Mutating a nanobody against an antibiotic biosynthesis monooxygenase

The surface covered by this nanobody was a largely nonpolar helical stretch and the loop that followed it, on an antibiotic biosynthesis monooxygenase from Actinomycetota. All structures and binding changes were computed, and none was checked by experiment.

Target: MIVVTEHRAGDDFLAPATQLLEVLAAAEGFISGQVGRSPDEPDIWIVSTRWRDVGSMRRGFGSFDAKVAAAPVMLSASDRVSAYEVLVQATPGELVDRSSDRA

Starting nanobody: QVQLQESGGGLVQPGGSLRLSCAASGDIDDIYFMGWYRQSPGKQRELVATIVGDTYTIHVYSVKGRFTISRENAKNAWYLQMNSLKPEDTGVYYCHAFGFSMGRSWGQGTQVTVSS

Here is the predicted structure of the unmutated complex.
């Protein structure tokens, strides 16, 4: 599972987004996460996380500590859907079909 | 899809109270956050309050101590109790829900007017 949110915010976005990733990184089934900013539109940010499956993603975000950390971040999220299945994944020298990894 | 319907707005004198209600229907288990926004004429929509769990709330400074957000799980309803109302609280109040599968959903809004 991938969760990606887009935000319009100033430079003060980084601190709460980092705190959210720190809480999520302790959750079972968390794989990786990133906070990014557009170099061409520096008030546009993304928060991206990758999870083993839907269940681990829901439990990770569903904790009270995660919801408290997520509130200052996710309230500025765009109206777009944020959760995605991983259908194909590539690493150096490898391409993997993950359409069967749904939980 | 989540559908949100606000109610409880109206005209009230300064110092008065109103209780706004938000009824949710549809895929309510997909809701991650619920909250209230407001929009004054000619201004951008602003966060008023949101609730995490049963008791942890986030309020903007201008309404802290006067407004209380709460949830009634049995009715899939959220409330904004507004006390000590001031003319600057006048605006359209929107119920808001965010979920990872649904994005953000908004009610149609309810007008609150505070004037003598």

Numbering ran sequentially along each chain, without an antibody scheme. At the start, the nanobody's CDR1 and CDR2 lay against the target's helical residues from F61 to M74, and its framework met target L75. CDR3 reached the target's loop, from A77 to A83. Each mutant was made from the best design so far and compared with it.

1. The first mutant, F98Y/R104H, changed CDR3. Binder F98 had rested on target M74, while R104 had formed a salt bridge with target D79 and hydrogen bonds to the L75 and A77 backbone. The pair was expected to make little difference and was not kept. Y98 met target A77 and hydrogen-bonded to S82, and H104 kept the A77 bond but not the salt bridge. Elsewhere, binder D30 paired with target R58 and binder Y37 lost its bond to L75, so gains and losses may have cancelled.

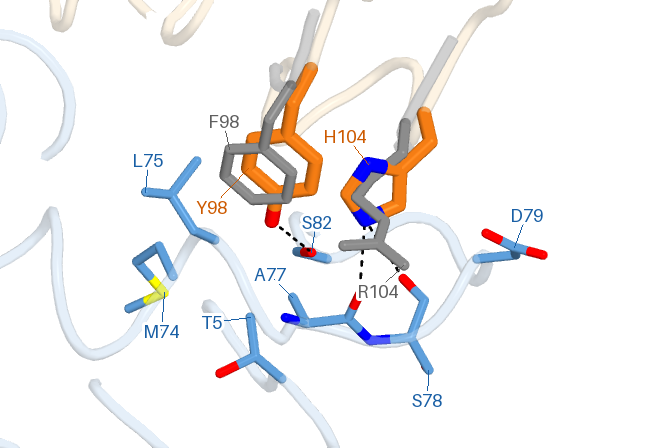
F98Y/R104H near target M74, A77, D79 and S82, with old side chains in gray, new ones in orange and target residues in blue. These views use one predicted model apiece and draw its polar contacts as dashes; some don't hold up in repeat predictions, and the text doesn't count them.

2. Y56R/R104E replaced a CDR2 tyrosine lying on target F64 and V68, along with the arginine paired with target D79. This was expected to hurt, and the mutant could not be placed reliably. Glutamate may have been repelled by D79, and arginine may have suited the nonpolar patch poorly.

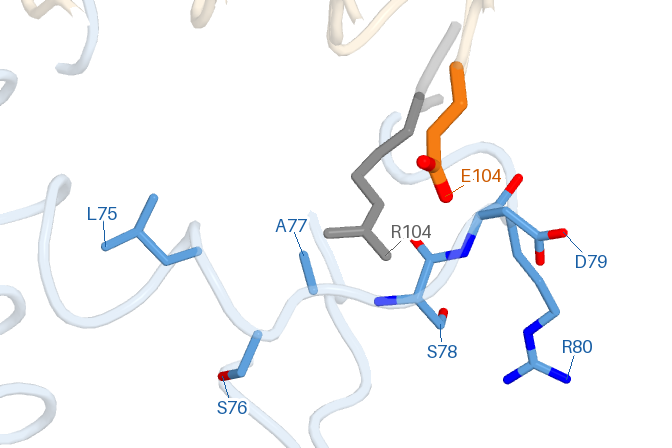
R104E beside target L75, A77 and D79.

3. In F33L/F98S, two binder rings gave way to smaller side chains. F33, in CDR1, had covered target A70, A71 and M74, and F98 had also touched M74. The change was expected to hurt binding, and no dependable complex emerged. Shrinking both probably left M74 poorly covered.

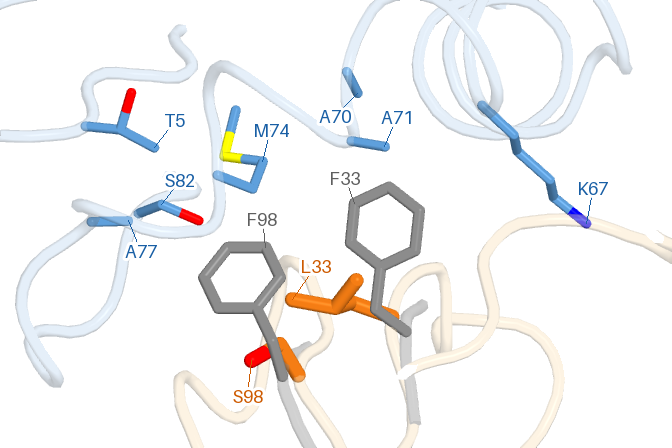
F33L/F98S with target A70, A71 and M74.

4. Next came Y56H/F100L/R104H. Binder Y56 had lain on target F64 and V68, and R104 had paired with D79. In CDR3, F100 had touched target V3 and F61 and made backbone bonds to S82 and A83. Together these were expected to help, and all three were carried forward. H56 kept both neighbours, L100 kept F61 and a bond to S82, and H104 lay on L75 while bonding to the A77 backbone. Binder V52 also reached target V68. Smaller side chains may have let the surfaces settle together, though no single mutation could be credited.

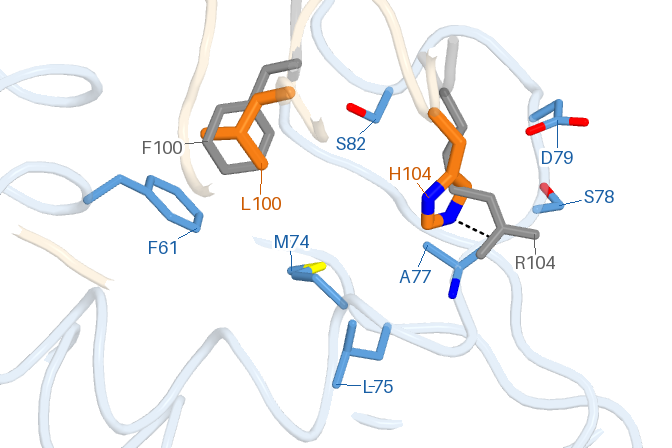
F100L/R104H among target F61, L75, A77, D79 and S82.

5. F98Y/G99V altered adjacent CDR3 residues, a phenylalanine now touching target M74 and A77 and a glycine with no lasting contact. The combination was expected to help and became the best design so far. Y98 kept the same partners, and V99 made no regular contact, but binder S101 gained a backbone bond with target S82 and H104 reached D79. Replacing a flexible glycine may have steadied CDR3 against the target's loop.

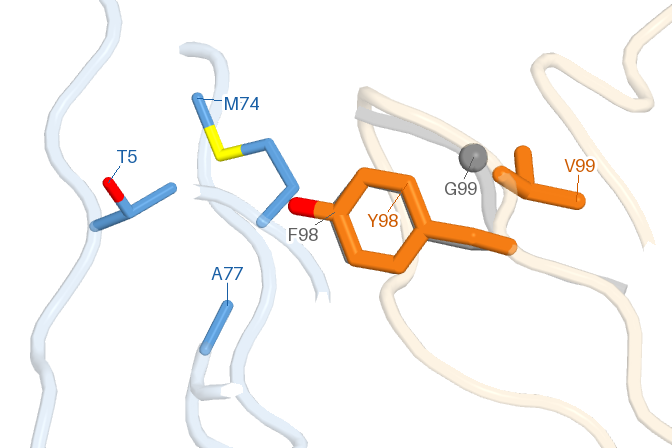
F98Y/G99V near target T5, M74 and A77.

6. H56Y/V99S exchanged the binder histidine on target F64 and V68, plus the valine that had no regular partner. These mutations were expected to hurt and were dropped. Y56 touched the same residues and S99 made no lasting contact, but the backbone bond from binder S101 to target S82 disappeared. That fitted the idea that valine shaped CDR3, although the tyrosine could have contributed.

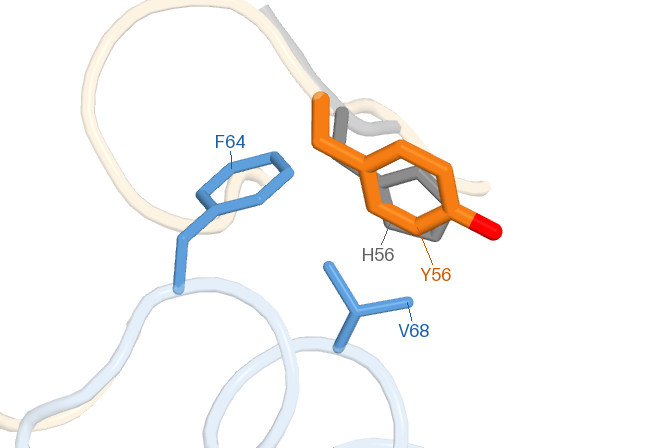
H56Y against target F64 and V68.

7. Y32D/T50K/Y98H touched all three CDRs. Binder Y32 had lain against target F61, K67 and A70 and hydrogen-bonded to the F61 backbone. T50 had grazed target L75, and Y98 had covered M74 and A77. The trio was expected to hurt badly, and its position on the target was uncertain. Placing two charges against mostly nonpolar surface was a plausible cause.

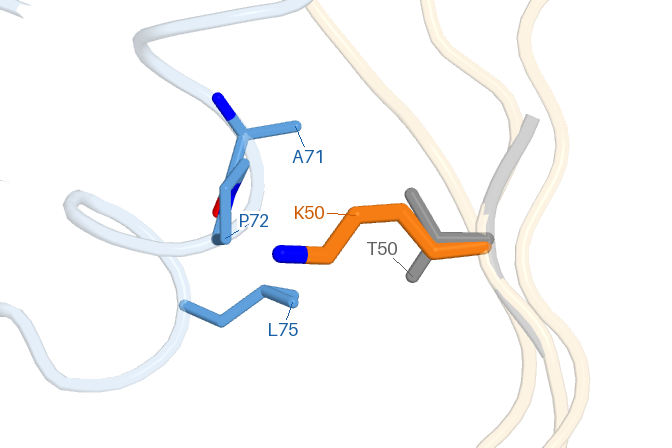
T50K, laid onto the earlier design's pose, near target A71, P72 and L75.

8. Y32V/Y98H replaced the binder's tyrosine on target F61, K67 and A70 and its tyrosine on M74 and A77. A large loss of binding was predicted, again without a reliable arrangement. Valine may have been too short to reach the helix, or histidine too small and polar for M74. Since this mutant shared Y98H with the previous one, the causes could not be separated.

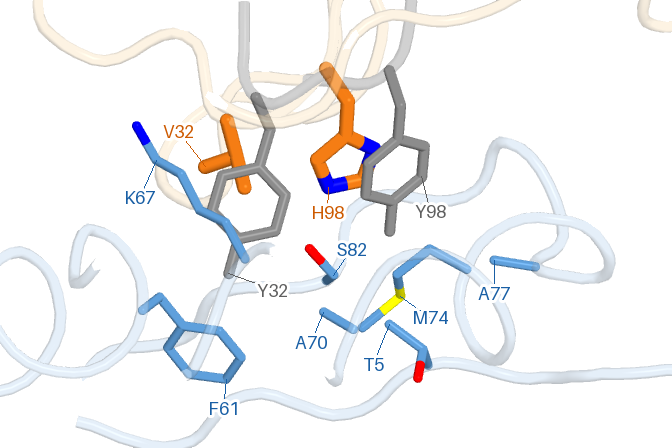
Y32V/Y98H with target F61, K67, A70, M74 and A77.

9. With H96Y/Y98F, CDR3 gained one hydroxyl and lost another. H96 had only brushed target L75, while Y98 had rested on M74 and A77. The exchange was expected to hurt. F98 kept only M74, yet Y96 settled on L75, binder H104 touched target A77, and binder W106 hydrogen-bonded to target D79. These added contacts did not explain the result.

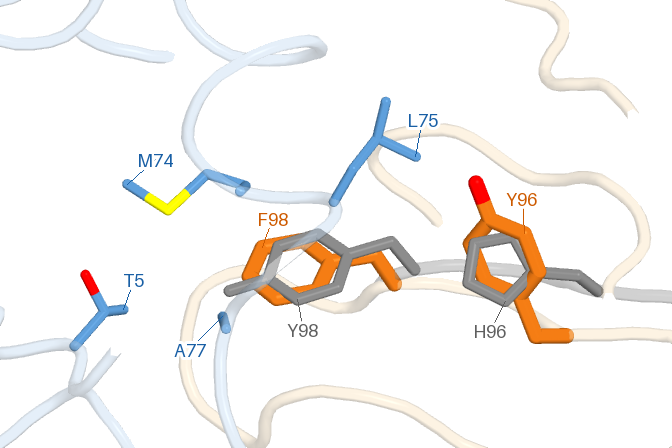
H96Y/Y98F near target M74, L75 and A77.

10. Y32F/I58L removed the hydroxyl from the binder tyrosine that bonded to the target's F61 backbone, and changed a CDR2 isoleucine that skimmed target A71. This was expected to hurt considerably. F32 still lay on F61, K67 and A70 without the bond, L58 had no regular partner, and binder L100 reached target V3. A ring held there with no polar anchor might have fitted poorly, but the contacts did little to explain so large a drop.

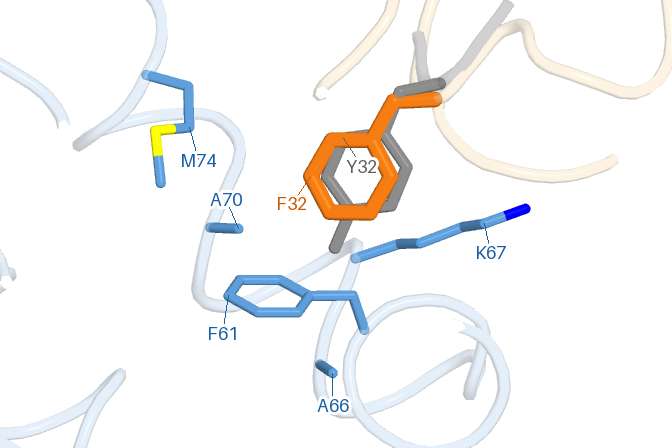
Y32F beside target F61, K67 and A70.

11. Y32M/S101A changed that same tyrosine on target F61, K67 and A70, together with the CDR3 serine whose backbone bonded to target S82. The pair was expected to help, and both mutations were kept. M32 lay on F61 and K67, and A101 preserved the backbone bond, which needed no hydroxyl. Target R58 gained a salt bridge with binder D30 and a contact with L100, while binder H56 lost F64 and L100 lost its bond to S82. Flexible methionine may have allowed a better fit near R58. Evidently the tyrosine's hydrogen bond was dispensable in this setting.

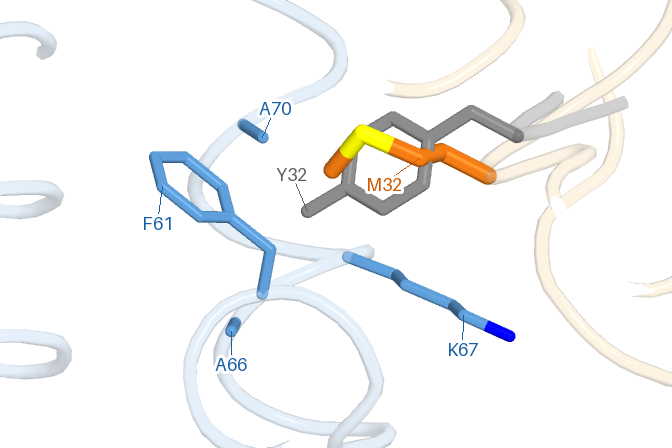
Y32M next to target F61, K67 and A70.

12. I58N stood alone, at a CDR2 position that by now had no persistent contact with the target. It was expected to help and joined the best design so far. Binder N58 made no persistent contact either, so the interface offered no explanation. A polar residue may simply have suited an exposed position better than isoleucine or leucine.

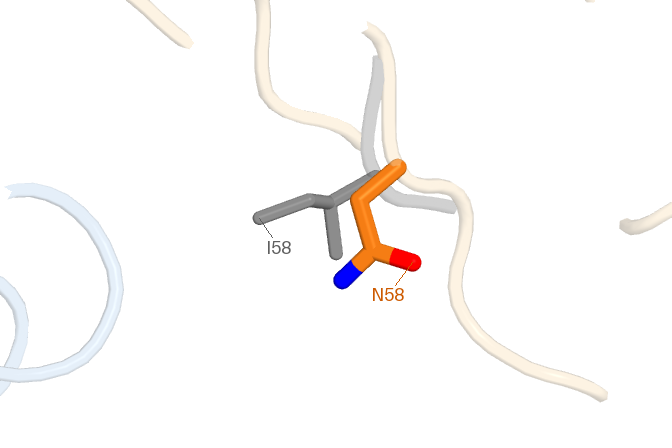
I58N, with no target residue close enough to be drawn.

13. D30S/M102R replaced the CDR1 aspartate paired with target R58 and a CDR3 methionine resting on target V81. Predicted binding was about the same, and neither was adopted. S30 hydrogen-bonded to R58, while R102 only grazed target R80 and V81. Both positions appeared tolerant, unless their effects had offset each other.

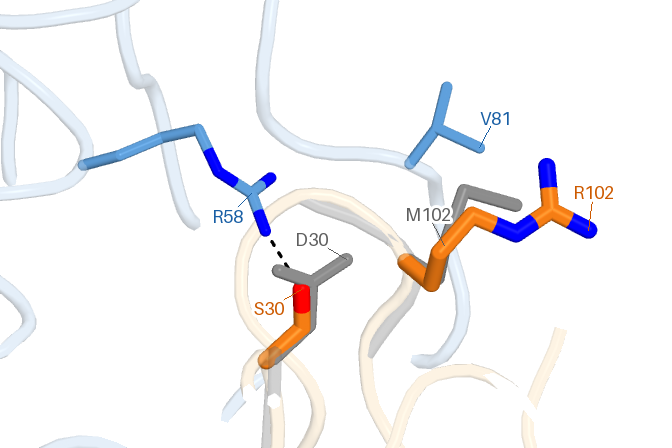
D30S/M102R with target R58 and V81.

14. M34A/M102R combined a mutation at a CDR1 methionine that had no regular target partner with the same swap of the methionine on target V81. It was expected neither to help nor to hurt, and was set aside. A34 made no lasting contact, and R102 again brushed R80 and V81, suggesting that close contact with V81 contributed little.

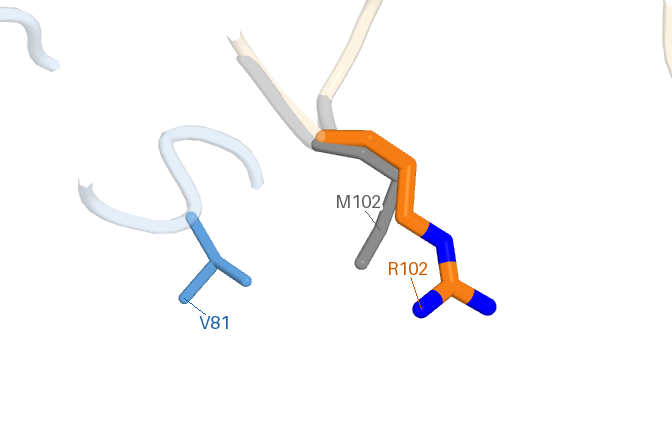
M102R beside target V81.

15. M32E/F33Y changed neighbours in CDR1, where M32 had lain on target F61 and K67 and F33 on A71, M74 and L75. These were expected to hurt severely, and no trustworthy placement was found. Although target K67 offered a positive charge, glutamate probably suited the F61 ring poorly, and the added hydroxyl may have crowded a nonpolar patch.

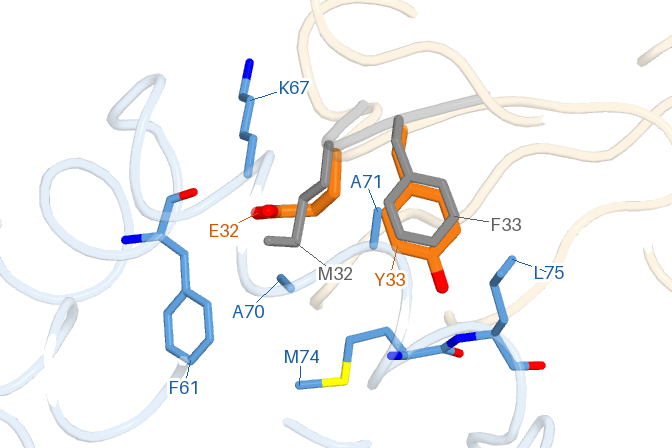
M32E/F33Y among target F61, K67, A71, M74 and L75.

16. In I31Q/G53I, the binder's CDR1 isoleucine had lightly touched target K67, and its CDR2 glycine had just reached target F64. The mutant was expected to hurt a great deal. Q31 bonded to K67 through backbone, I53 lay on F64, and binder L100 met target M57, but binder V52 lost F64 and M102 lost V81. Bulk in place of glycine may have distorted CDR2 and displaced V52.

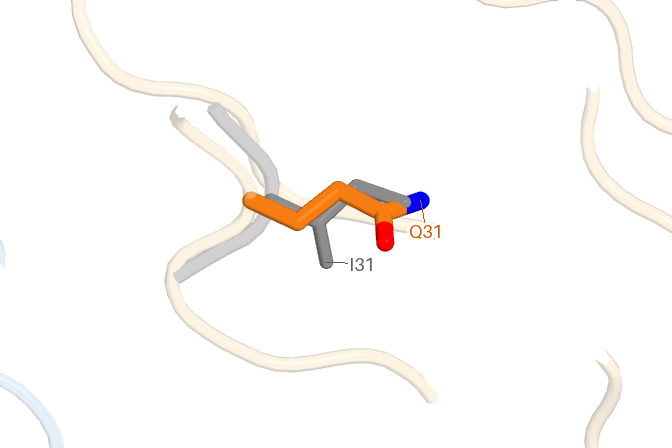
I31Q, shown without target residues because none was near enough.

17. D30S by itself changed the binder aspartate that formed a salt bridge with target R58. No real change in binding was expected, and the aspartate stayed. S30 hydrogen-bonded to R58, so a neutral polar partner seemed to serve about as well as a charged one.

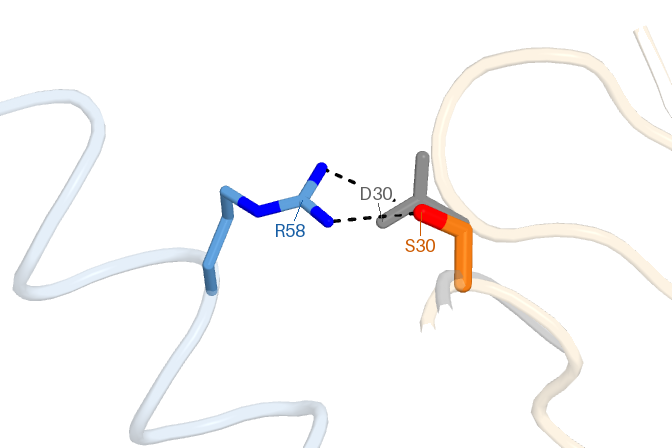
D30S facing target R58.

The best design overall was mutant 12, carrying Y32M/Y56H/I58N/F98Y/G99V/F100L/S101A/R104H. It was predicted to bind far better than the starting nanobody, with a confidently modelled interface.

Final nanobody: QVQLQESGGGLVQPGGSLRLSCAASGDIDDIMFMGWYRQSPGKQRELVATIVGDTHTNHVYSVKGRFTISRENAKNAWYLQMNSLKPEDTGVYYCHAYVLAMGHSWGQGTQVTVSS

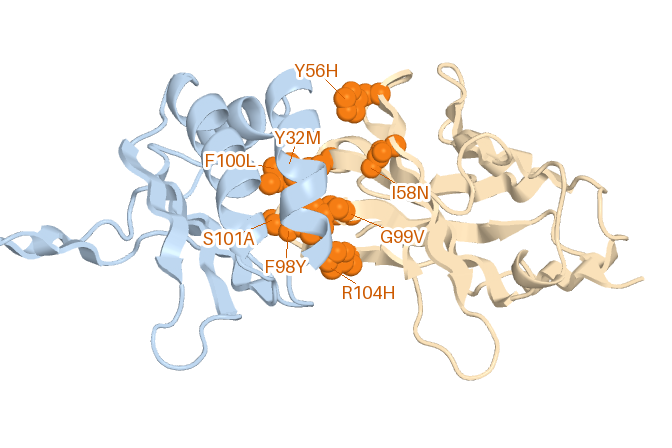
The whole final complex, with the target in pale blue, the binder in pale orange and side chains that differ from the start as orange spheres.

The predictions favored mainly nonpolar cover for the target's helical surface. Binder M32 and L100 supplied flexible or branched hydrophobic side chains at target F61, while V52 and the compact ring of H56 covered F64 and V68. The aromatic F33 and Y98 flanked target M74, and binder F33, L47, T50 and H104 surrounded L75.

Along the target's loop, the favored designs used backbone hydrogen bonds, from binder A101 to target S82 and from H104 to the A77 main chain, with V99 possibly steadying CDR3. Asparagine was preferred at binder position 58, away from direct contact. Binder position 30 accepted aspartate or serine, and 102 accepted methionine or arginine.

The predictions disfavored mutants with acidic residues at binder positions 32 or 104, positive charges at 50 or 56, smaller side chains at 33 or 98, or bulk at 53. Each of these came paired with other mutations, so they were cautions rather than isolated effects. Throughout, close, uncharged cover of the helix seemed to matter more than added contacts or salt bridges.